The target was a DUF4375 domain-containing protein from Campylobacterales. Its binding site was a broad surface of helices and loops, rich in acidic side chains interspersed with aliphatic and aromatic ones.

Target sequence: MDKEELQEARTNPEFLDYLEKTRINAIAARDISALYEVLDSMLILDLDEEKINSVYQTILETSFEKVEIIVNNNQKLTLDDDHMYYIRALYEHGIEKWSYDNFDGAKDLLFVLSNIVEDEILVDSLQVHIIALANKTKLDDFYENEVDLNSCNSEEKYGYFITSFNKEVKSYLEENKTLLKEEYENLKHLLEN

The starting design was a 63-residue minibinder with three helices: RRFSRDLLKRIIKSLLRRYGIDIDDEEVLEILIELFERIFRYYGGSPSGVAAFVRFFRLFRRR

Co-folded model of the target and the binder:
């Protein structure tokens, strides 16, 4: 993985044609895994911004729509297949809000996500995020002080999420259970409708 | 909002270890730092930037 490989990809007409065809088809089909494949590739290659924004907007619209359908059918999201990408989209959107110091917006979104996801490790991890957001911890301070940057034990299925922390997670959640209960009481209205 | 350069380097190294990639090459790290800062608008500093980079090379090499 080097600079020459990136330049080859940026100028490879067969690869660029593949991306353009995939973009068109993925938008039309609302195929979330294909949309992310194209988005990731276009961003890394620094391709046309208008097309990037169109793909990004389609991902967000599709993900919120699909999540609503799944939840209205009394189902939870898993880390399998398309569900993982819907979770990815909502999580990334929450982190984006956090990066602009929109603590309440990030907290609301990650709170909702934590109540609709099945995976226990991800749910517990999202609750660690909620504690930090309730305390108005900036994202860079969260990474610096709370995230375990030395861990190499994460499975690839958690690759889009922060799931490794300096403190033992179950103990940390117990220490903060009063705060988490207050957040639930304040935010549970977001789980209705 | 941007991370400090030292913090971003540590984040990138940590995330790459999830994929079994241990980077000692400072030139590759510089490429990833510049990429991560450029795509920050979309991934907000989440792990998705590094994950996207790894998955992109898998796609390009497989094509």
């Amino acid at each position: 993985m080097d600079k020459e490989e990136l330049q080859e990809a940026r100028t490879n007409p067969e690869f660029l044609d593949y991306l353009e065809k995939t973009r068109i088809n993925a938008i039309a089909a609302r195929d979330i895994s294909a949309l992310y494949e194209v988005l990731d590739s276009m961003l890394i290659l620094d391709l046309d911004e208008e097309k990037i924004n169109s793909v990004y907007q389609t991902i967000l619209e599709t993900s919120f729509e699909k999540v609503e359908i799944i939840v209205n059918n009394n189902q939870k999201l898993t880390l399998d297949d398309d569900h993982m990408y819907y979770i990815r989209a909502l999580y990334e959107h929450g982190i984006e809000k956090w990066s602009y110091d929109n603590f309440d917006g990030a907290k609301d979104l990650l709170f909702v996500l934590s109540n609709i996801v099945e995976d226990e490790i991800l749910v517990d991890s999202l609750q660690v995020h909620i504690i930090a957001l309730a305390n108005k911890t900036k994202l860079d301070d969260f990474y610096e002080n709370e995230v375990d940057l030395n861990s190499c034990n994460s499975e690839e299925k958690y690759g889009y999420f922060i799931t490794s922390f300096n403190k033992e997670v179950k103990s940390y959640l117990e220490e903060n259970k009063t705060l988490l209960k207050e957040e639930y009481e304040n935010l549970k209205h977001l789980l209705e409708n | 909002r941007r991370f400090s350069r030292d913090l971003l380097k540590r984040i990138i190294k940590s995330l790459l270890r999830r994929y079994g990639i241990d980077i000692d090459d400072e030139e590759v790290l510089e490429i990833l730092i510049e990429l991560f800062e450029r795509i920050f608008r979309y991934y907000g500093g989440s792990p998705s930037g590094v994950a996207a980079f790894v998955r992109f090379f898998r796609l390009f090499r497989r094509r």

All structures and changes in binding described here came from a computer model that rated predicted interfaces, and none was measured. Each candidate added two mutations to the current lead, the best design up to that point, and was compared with it.

The first candidate, R18N with P47I, was predicted to bind far worse than the starting design. In helix 1, R18 had hydrogen-bonded to the target backbone at Y158, G159 and F161, whereas the shorter asparagine bonded at L149 and C152. At the start of helix 3, P47 had rested against the target's Y160, F161 and I162. Isoleucine kept only I162 of these, adding a backbone hydrogen bond to target Y143.

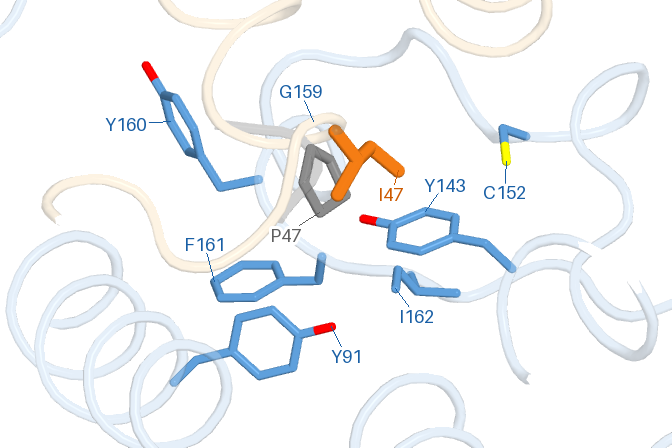
P47I near target Y160, F161 and I162, with the old side chain gray, the new one orange and target residues blue. Here and below, any dashes link polar atoms that lie close in one sampled model; the text counts only contacts that most of the models share.

With R10K and P47I, predicted affinity fell steeply. The binder's R10 had formed a salt bridge with target E144, but lysine merely grazed target L149, and the binder's R18 lost its backbone bonds too. I47 retained the proline's partners this time. Proline's rigidity may help to position helix 3, although P47I was never tried alone.

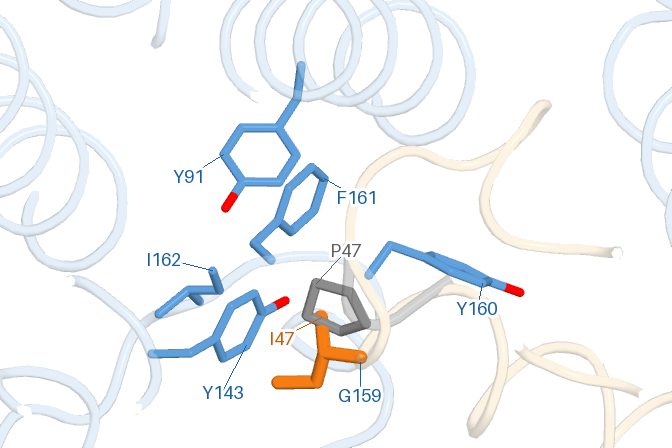
P47I beside target Y143, Y160, F161 and I162.

Y43I with S48V was far inferior by the score. The binder's Y43, in the loop before helix 3, had lain against target L39, L43 and E92 and hydrogen-bonded to D40, while S48 bonded to target E92. The model could not place the mutant with confidence, so its contacts are unknown. Both mutations removed hydroxyls, which plausibly left those acids without partners.

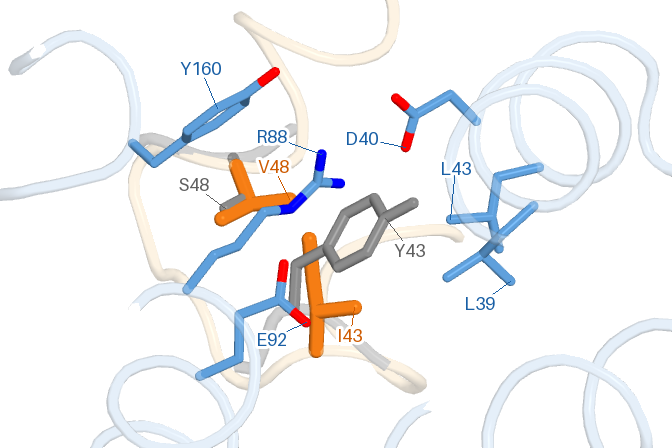
Y43I and S48V near target L39, D40, L43 and E92.

The modelled interaction got weaker with R1A and R38I. The binder's N-terminal arginine had paired with target D140, despite lying near the like-charged K138, and alanine met target S99 instead. In helix 2, I38 still touched target D46 but lacked the arginine's salt bridge to it and its bonds to the backbone of L43 and I44. Removing positive charge probably suited this acidic surface poorly.

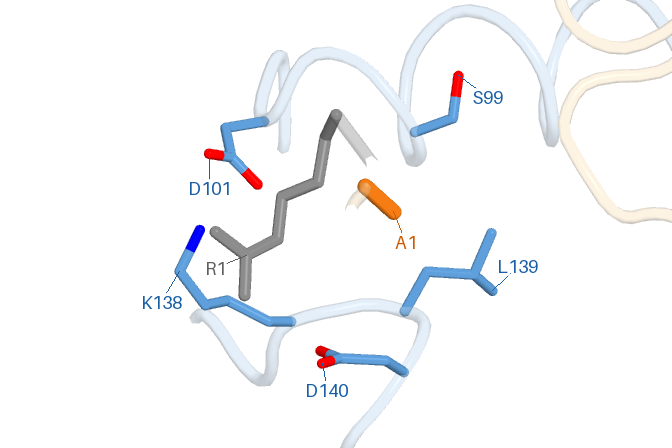
R1A near target S99, K138 and D140.

L59K and R61Y, both in helix 3, were together predicted to bind more weakly. K59 made a salt bridge with target E37 but gave up the leucine's contact with the target's F15 and Y18 rings. Y61 leaned on target E5 and bonded to its backbone, replacing a salt bridge. The new ion pair apparently did not repay these losses.

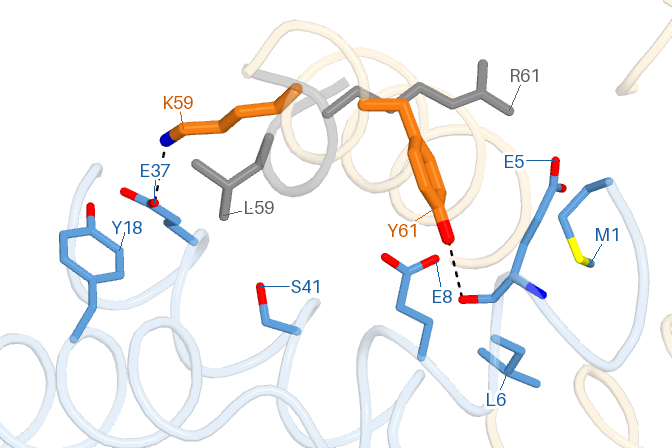
L59K and R61Y near target E5, Y18 and E37.

F40H with G45Q left predicted affinity essentially unchanged. At the end of helix 2, F40 had touched target S99, and histidine both touched and hydrogen-bonded to S99 and Y100. In the following loop, Q45 kept the glycine's bond to target Y143, which needs only backbone atoms. The binder's L7 lost contact with Y143, perhaps offsetting the additions, and the starting design remained the current lead.

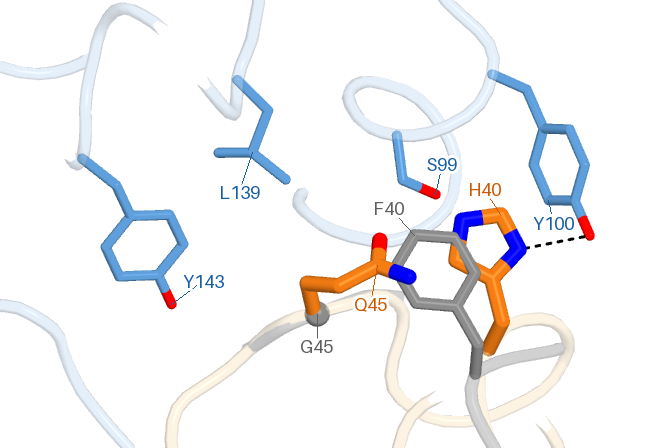
F40H and G45Q near target S99, Y100 and Y143.

S46Q combined with F53Y was predicted to bind much more weakly. The small loop residue S46 had sat against target I95, but glutamine met Y143 instead. In helix 3, Y53 kept the phenylalanine's contact with target M1 and lost I44. The binder's G45 bond to target Y143 and its R10 salt bridge to E144 also vanished, suggesting that the added bulk disturbed the wider fit.

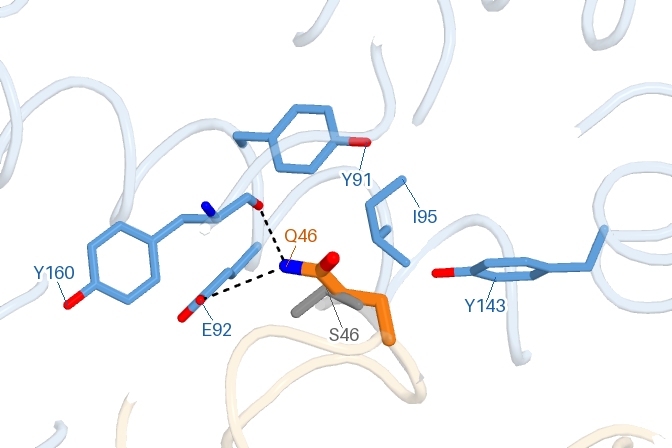
S46Q among target Y91, I95 and Y143.

Predicted affinity rose with R18N and V28F. In helix 2, V28 had hardly reached target M1, whereas the larger phenylalanine lay against D2 and K3, and the binder's neighbouring E27 gained a salt bridge to K3. N18 traded the arginine's backbone bonds for one to target S151. R18N had also appeared in the first candidate, so its effect could not be judged apart from its partner. Better coverage of the target's N-terminus is a plausible explanation here. This design became the current lead, carrying both mutations forward.

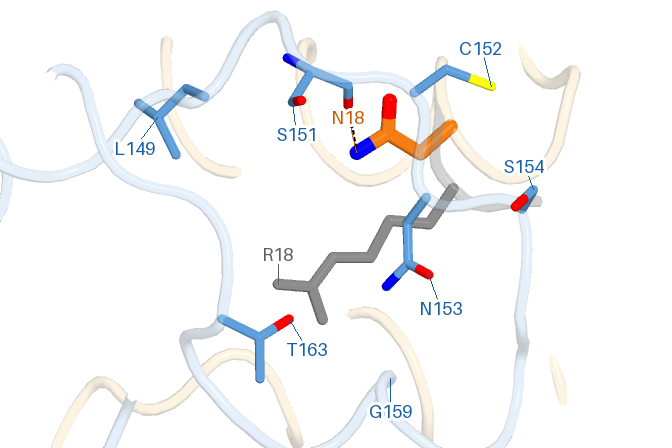
R18N near target L149, S151, C152 and N153.

Adding L15V and I39M gave a design predicted to bind more tightly. In helix 2, I39 had touched target L43, and the longer, flexible methionine spanned both L43 and I44, a good chemical match for that hydrophobic patch. Position 15 in helix 1 only brushed the target, at L149 before and G159 after. Nearby, however, the binder's S14 and R17 gained bonds to the backbone of target L149, so either mutation could have contributed. Both were kept in the new current lead.

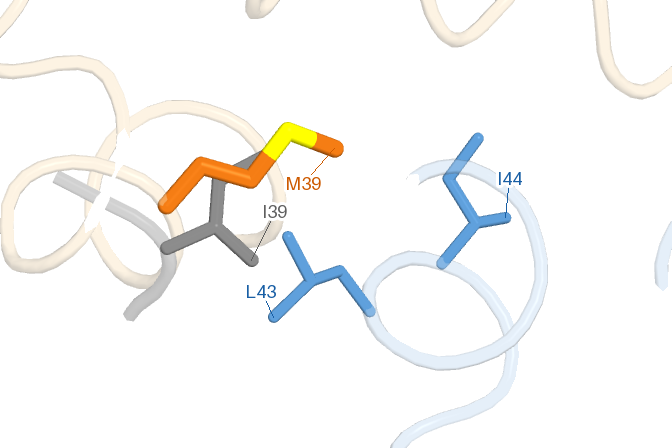
I39M beside target L43 and I44.

N18T with E27I was about level by the score, and neither was adopted. In the current lead, N18 bonded to the backbone of target N153, while threonine only skimmed S154, E155 and E156. I27 lost the glutamate's salt bridge to target K3 and found no stable partner. These polar contacts seemed dispensable, at least in this combination.

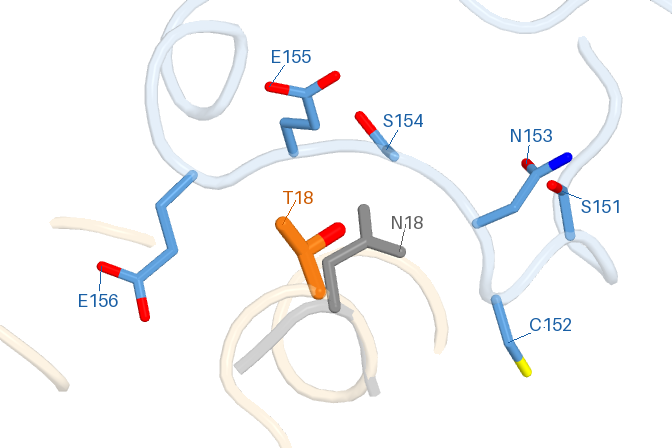
N18T near target N153, S154, E155 and E156.

The modelled interaction got much weaker with I31E and G44A. In helix 2, I31 had rested against target K3, and glutamate instead paired with the target's R10. In the loop, alanine pressed against target I95 and E96, which glycine had scarcely touched. The binder's I23 and F28 both lost target M1, and E27 lost its close fit against K3. Loosening around the target's N-terminus, or strain in a loop deprived of a glycine, may have outweighed the new contacts.

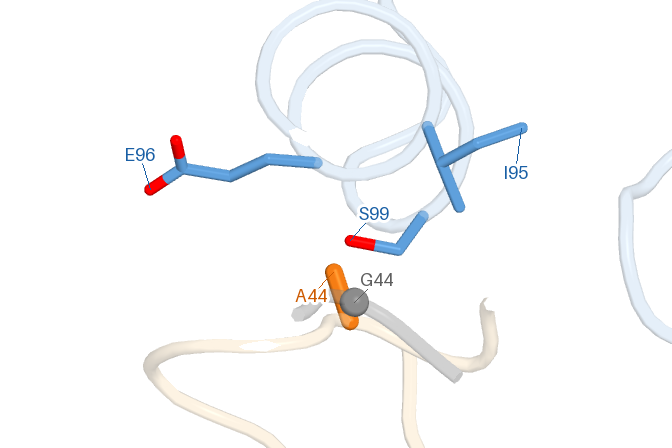
G44A near target I95, E96 and S99.

I11S with F28A was predicted to bind far worse. In helix 1, I11 had nestled against target Y143 and L149, while F28 covered target M1, D2 and K3. No reliable binding arrangement emerged for the mutant. Shrinking both side chains probably removed hydrophobic support from separate parts of the interface at once.

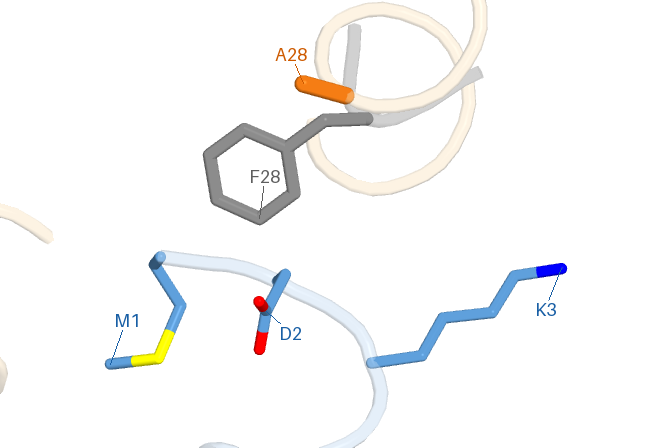
F28A near target M1, D2 and K3.

For Y42M with S46P, both in the loop before helix 3, predicted affinity dropped sharply. Y42 had contacted target L43, I52 and Y56 and hydrogen-bonded to N53. Methionine, lacking the ring and hydroxyl, kept only L43 and Y56. P46 exchanged target I95 for Y143, as glutamine had, and the binder's L7 lost target D140 and Y143. Serine may fit this spot better than either replacement, though neither was tested alone.

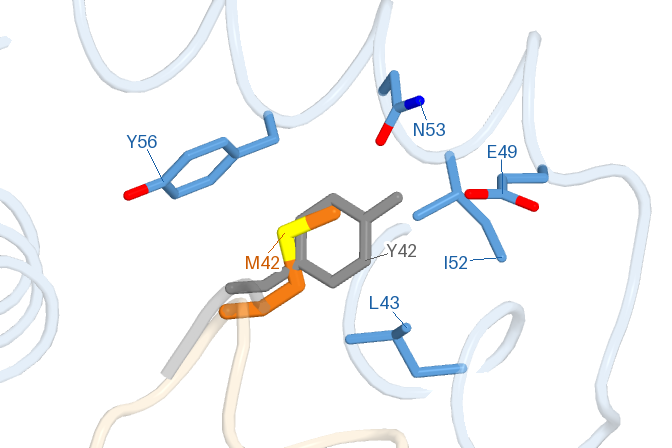
Y42M among target L43, I52, N53 and Y56.

A51V and F60Y, both in helix 3, left the modelled interaction about as strong as before and were not kept. V51 touched target Y160 just as alanine had. Y60 preserved the phenylalanine's contacts with target E5, E8, A9, N12 and F15 and added a hydrogen bond to N12. Both positions appeared to tolerate slightly larger side chains without profiting from them.

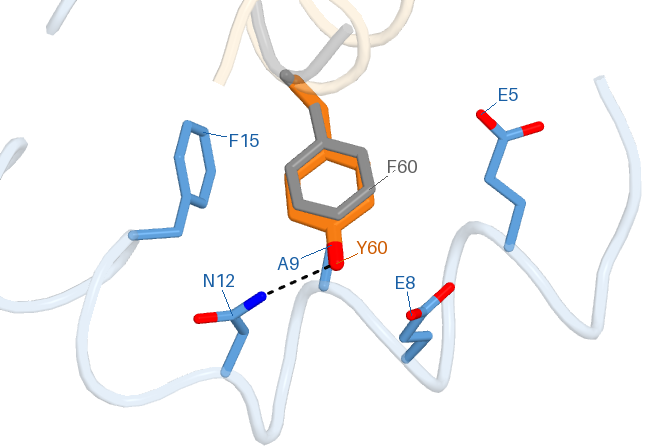
F60Y near target E5, E8, A9, N12 and F15.

R1D with Y43D was greatly inferior by the score. D1 paired with target K138, but lost the arginine's salt bridge to D140 and sat near the acidic D101. D43 gave up the tyrosine's contacts with target L39 and L43 and its bond to D40, and it put a negative charge beside E92. Charge repulsion and lost hydrophobic contact were the likely costs.

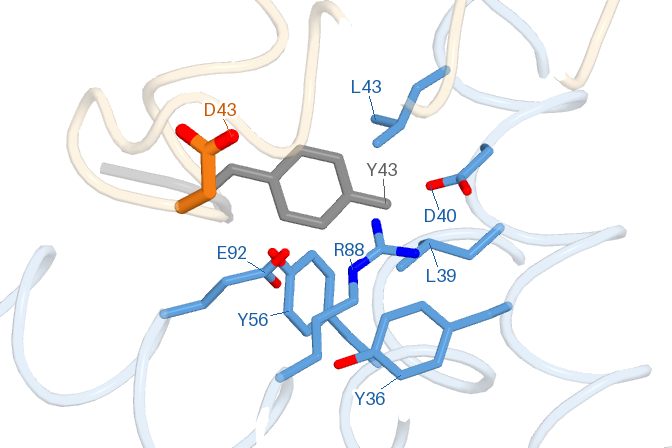
Y43D near target L39, D40, L43 and E92.

N18E with F53Y was predicted to bind much worse. E18 lost the asparagine's bond to target N153 and made only glancing contact with a loop that contains the acidic E155. Y53 kept target I44 and added M1, yet the binder's I23 lost M1 and its R55 lost a salt bridge to target D40. The contacts did not clearly explain so large a fall, although both candidates carrying F53Y fared badly.

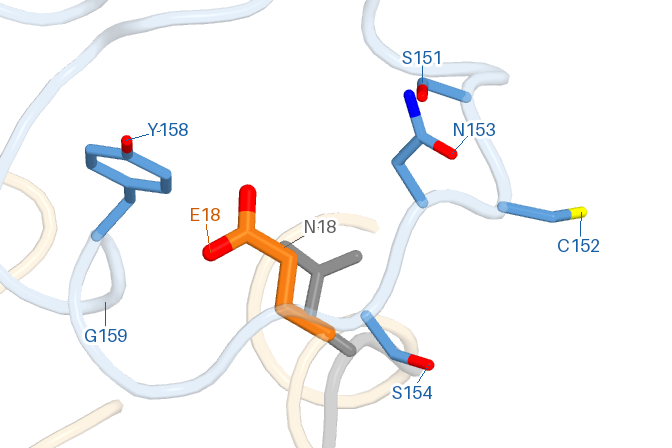
N18E near target N153, S154, Y158 and G159.

The best design overall carried L15V, R18N, V28F and I39M, and it was predicted to bind far better than the starting design, with a confidently modelled interface.

Final sequence: RRFSRDLLKRIIKSVLRNYGIDIDDEEFLEILIELFERMFRYYGGSPSGVAAFVRFFRLFRRR

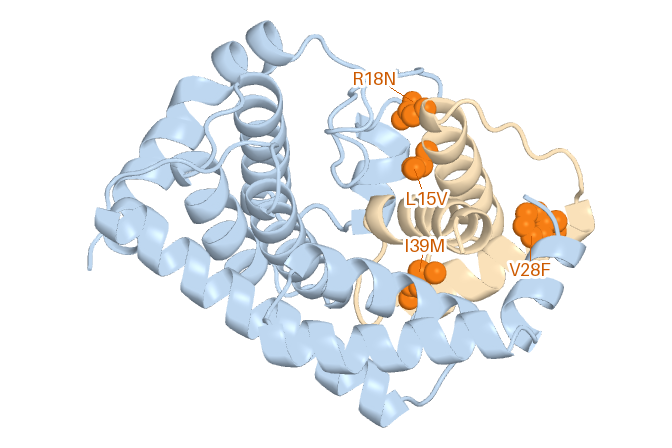
The whole final complex, with the target pale blue, the binder pale orange and side chains that differ from the start shown as orange spheres.

Because mutations always came in pairs, the lessons for single positions are inferences. The predictions favor hydrophobic coverage at several separate places: a large ring at binder position 28 over the target's N-terminus, methionine at 39 across target L43 and I44, and isoleucines at 11 and 31 against target Y143 and K3, respectively. In helix 3, the binder's F53, F56, F57, L59 and F60 together covered the target's N-terminal region and I44, with tyrosine also accepted at 60.

The predictions also favor leaving the binder's central loop and the start of helix 3 intact. Y42 and Y43 supplied rings for target L43 and its neighbours and hydrogen bonds to N53 and D40, while G44, S46, P47 and S48 offered small or rigid residues where the fit appeared close. Around the edges, arginines at binder positions 1, 10, 38 and 61 matched target D140, E144, D46 and E5. The changes to avoid, by these predictions, are acids placed beside the target's acids, smaller replacements for hydrophobic anchors, tyrosine at 53, and new polar contacts bought at the cost of a good hydrophobic fit.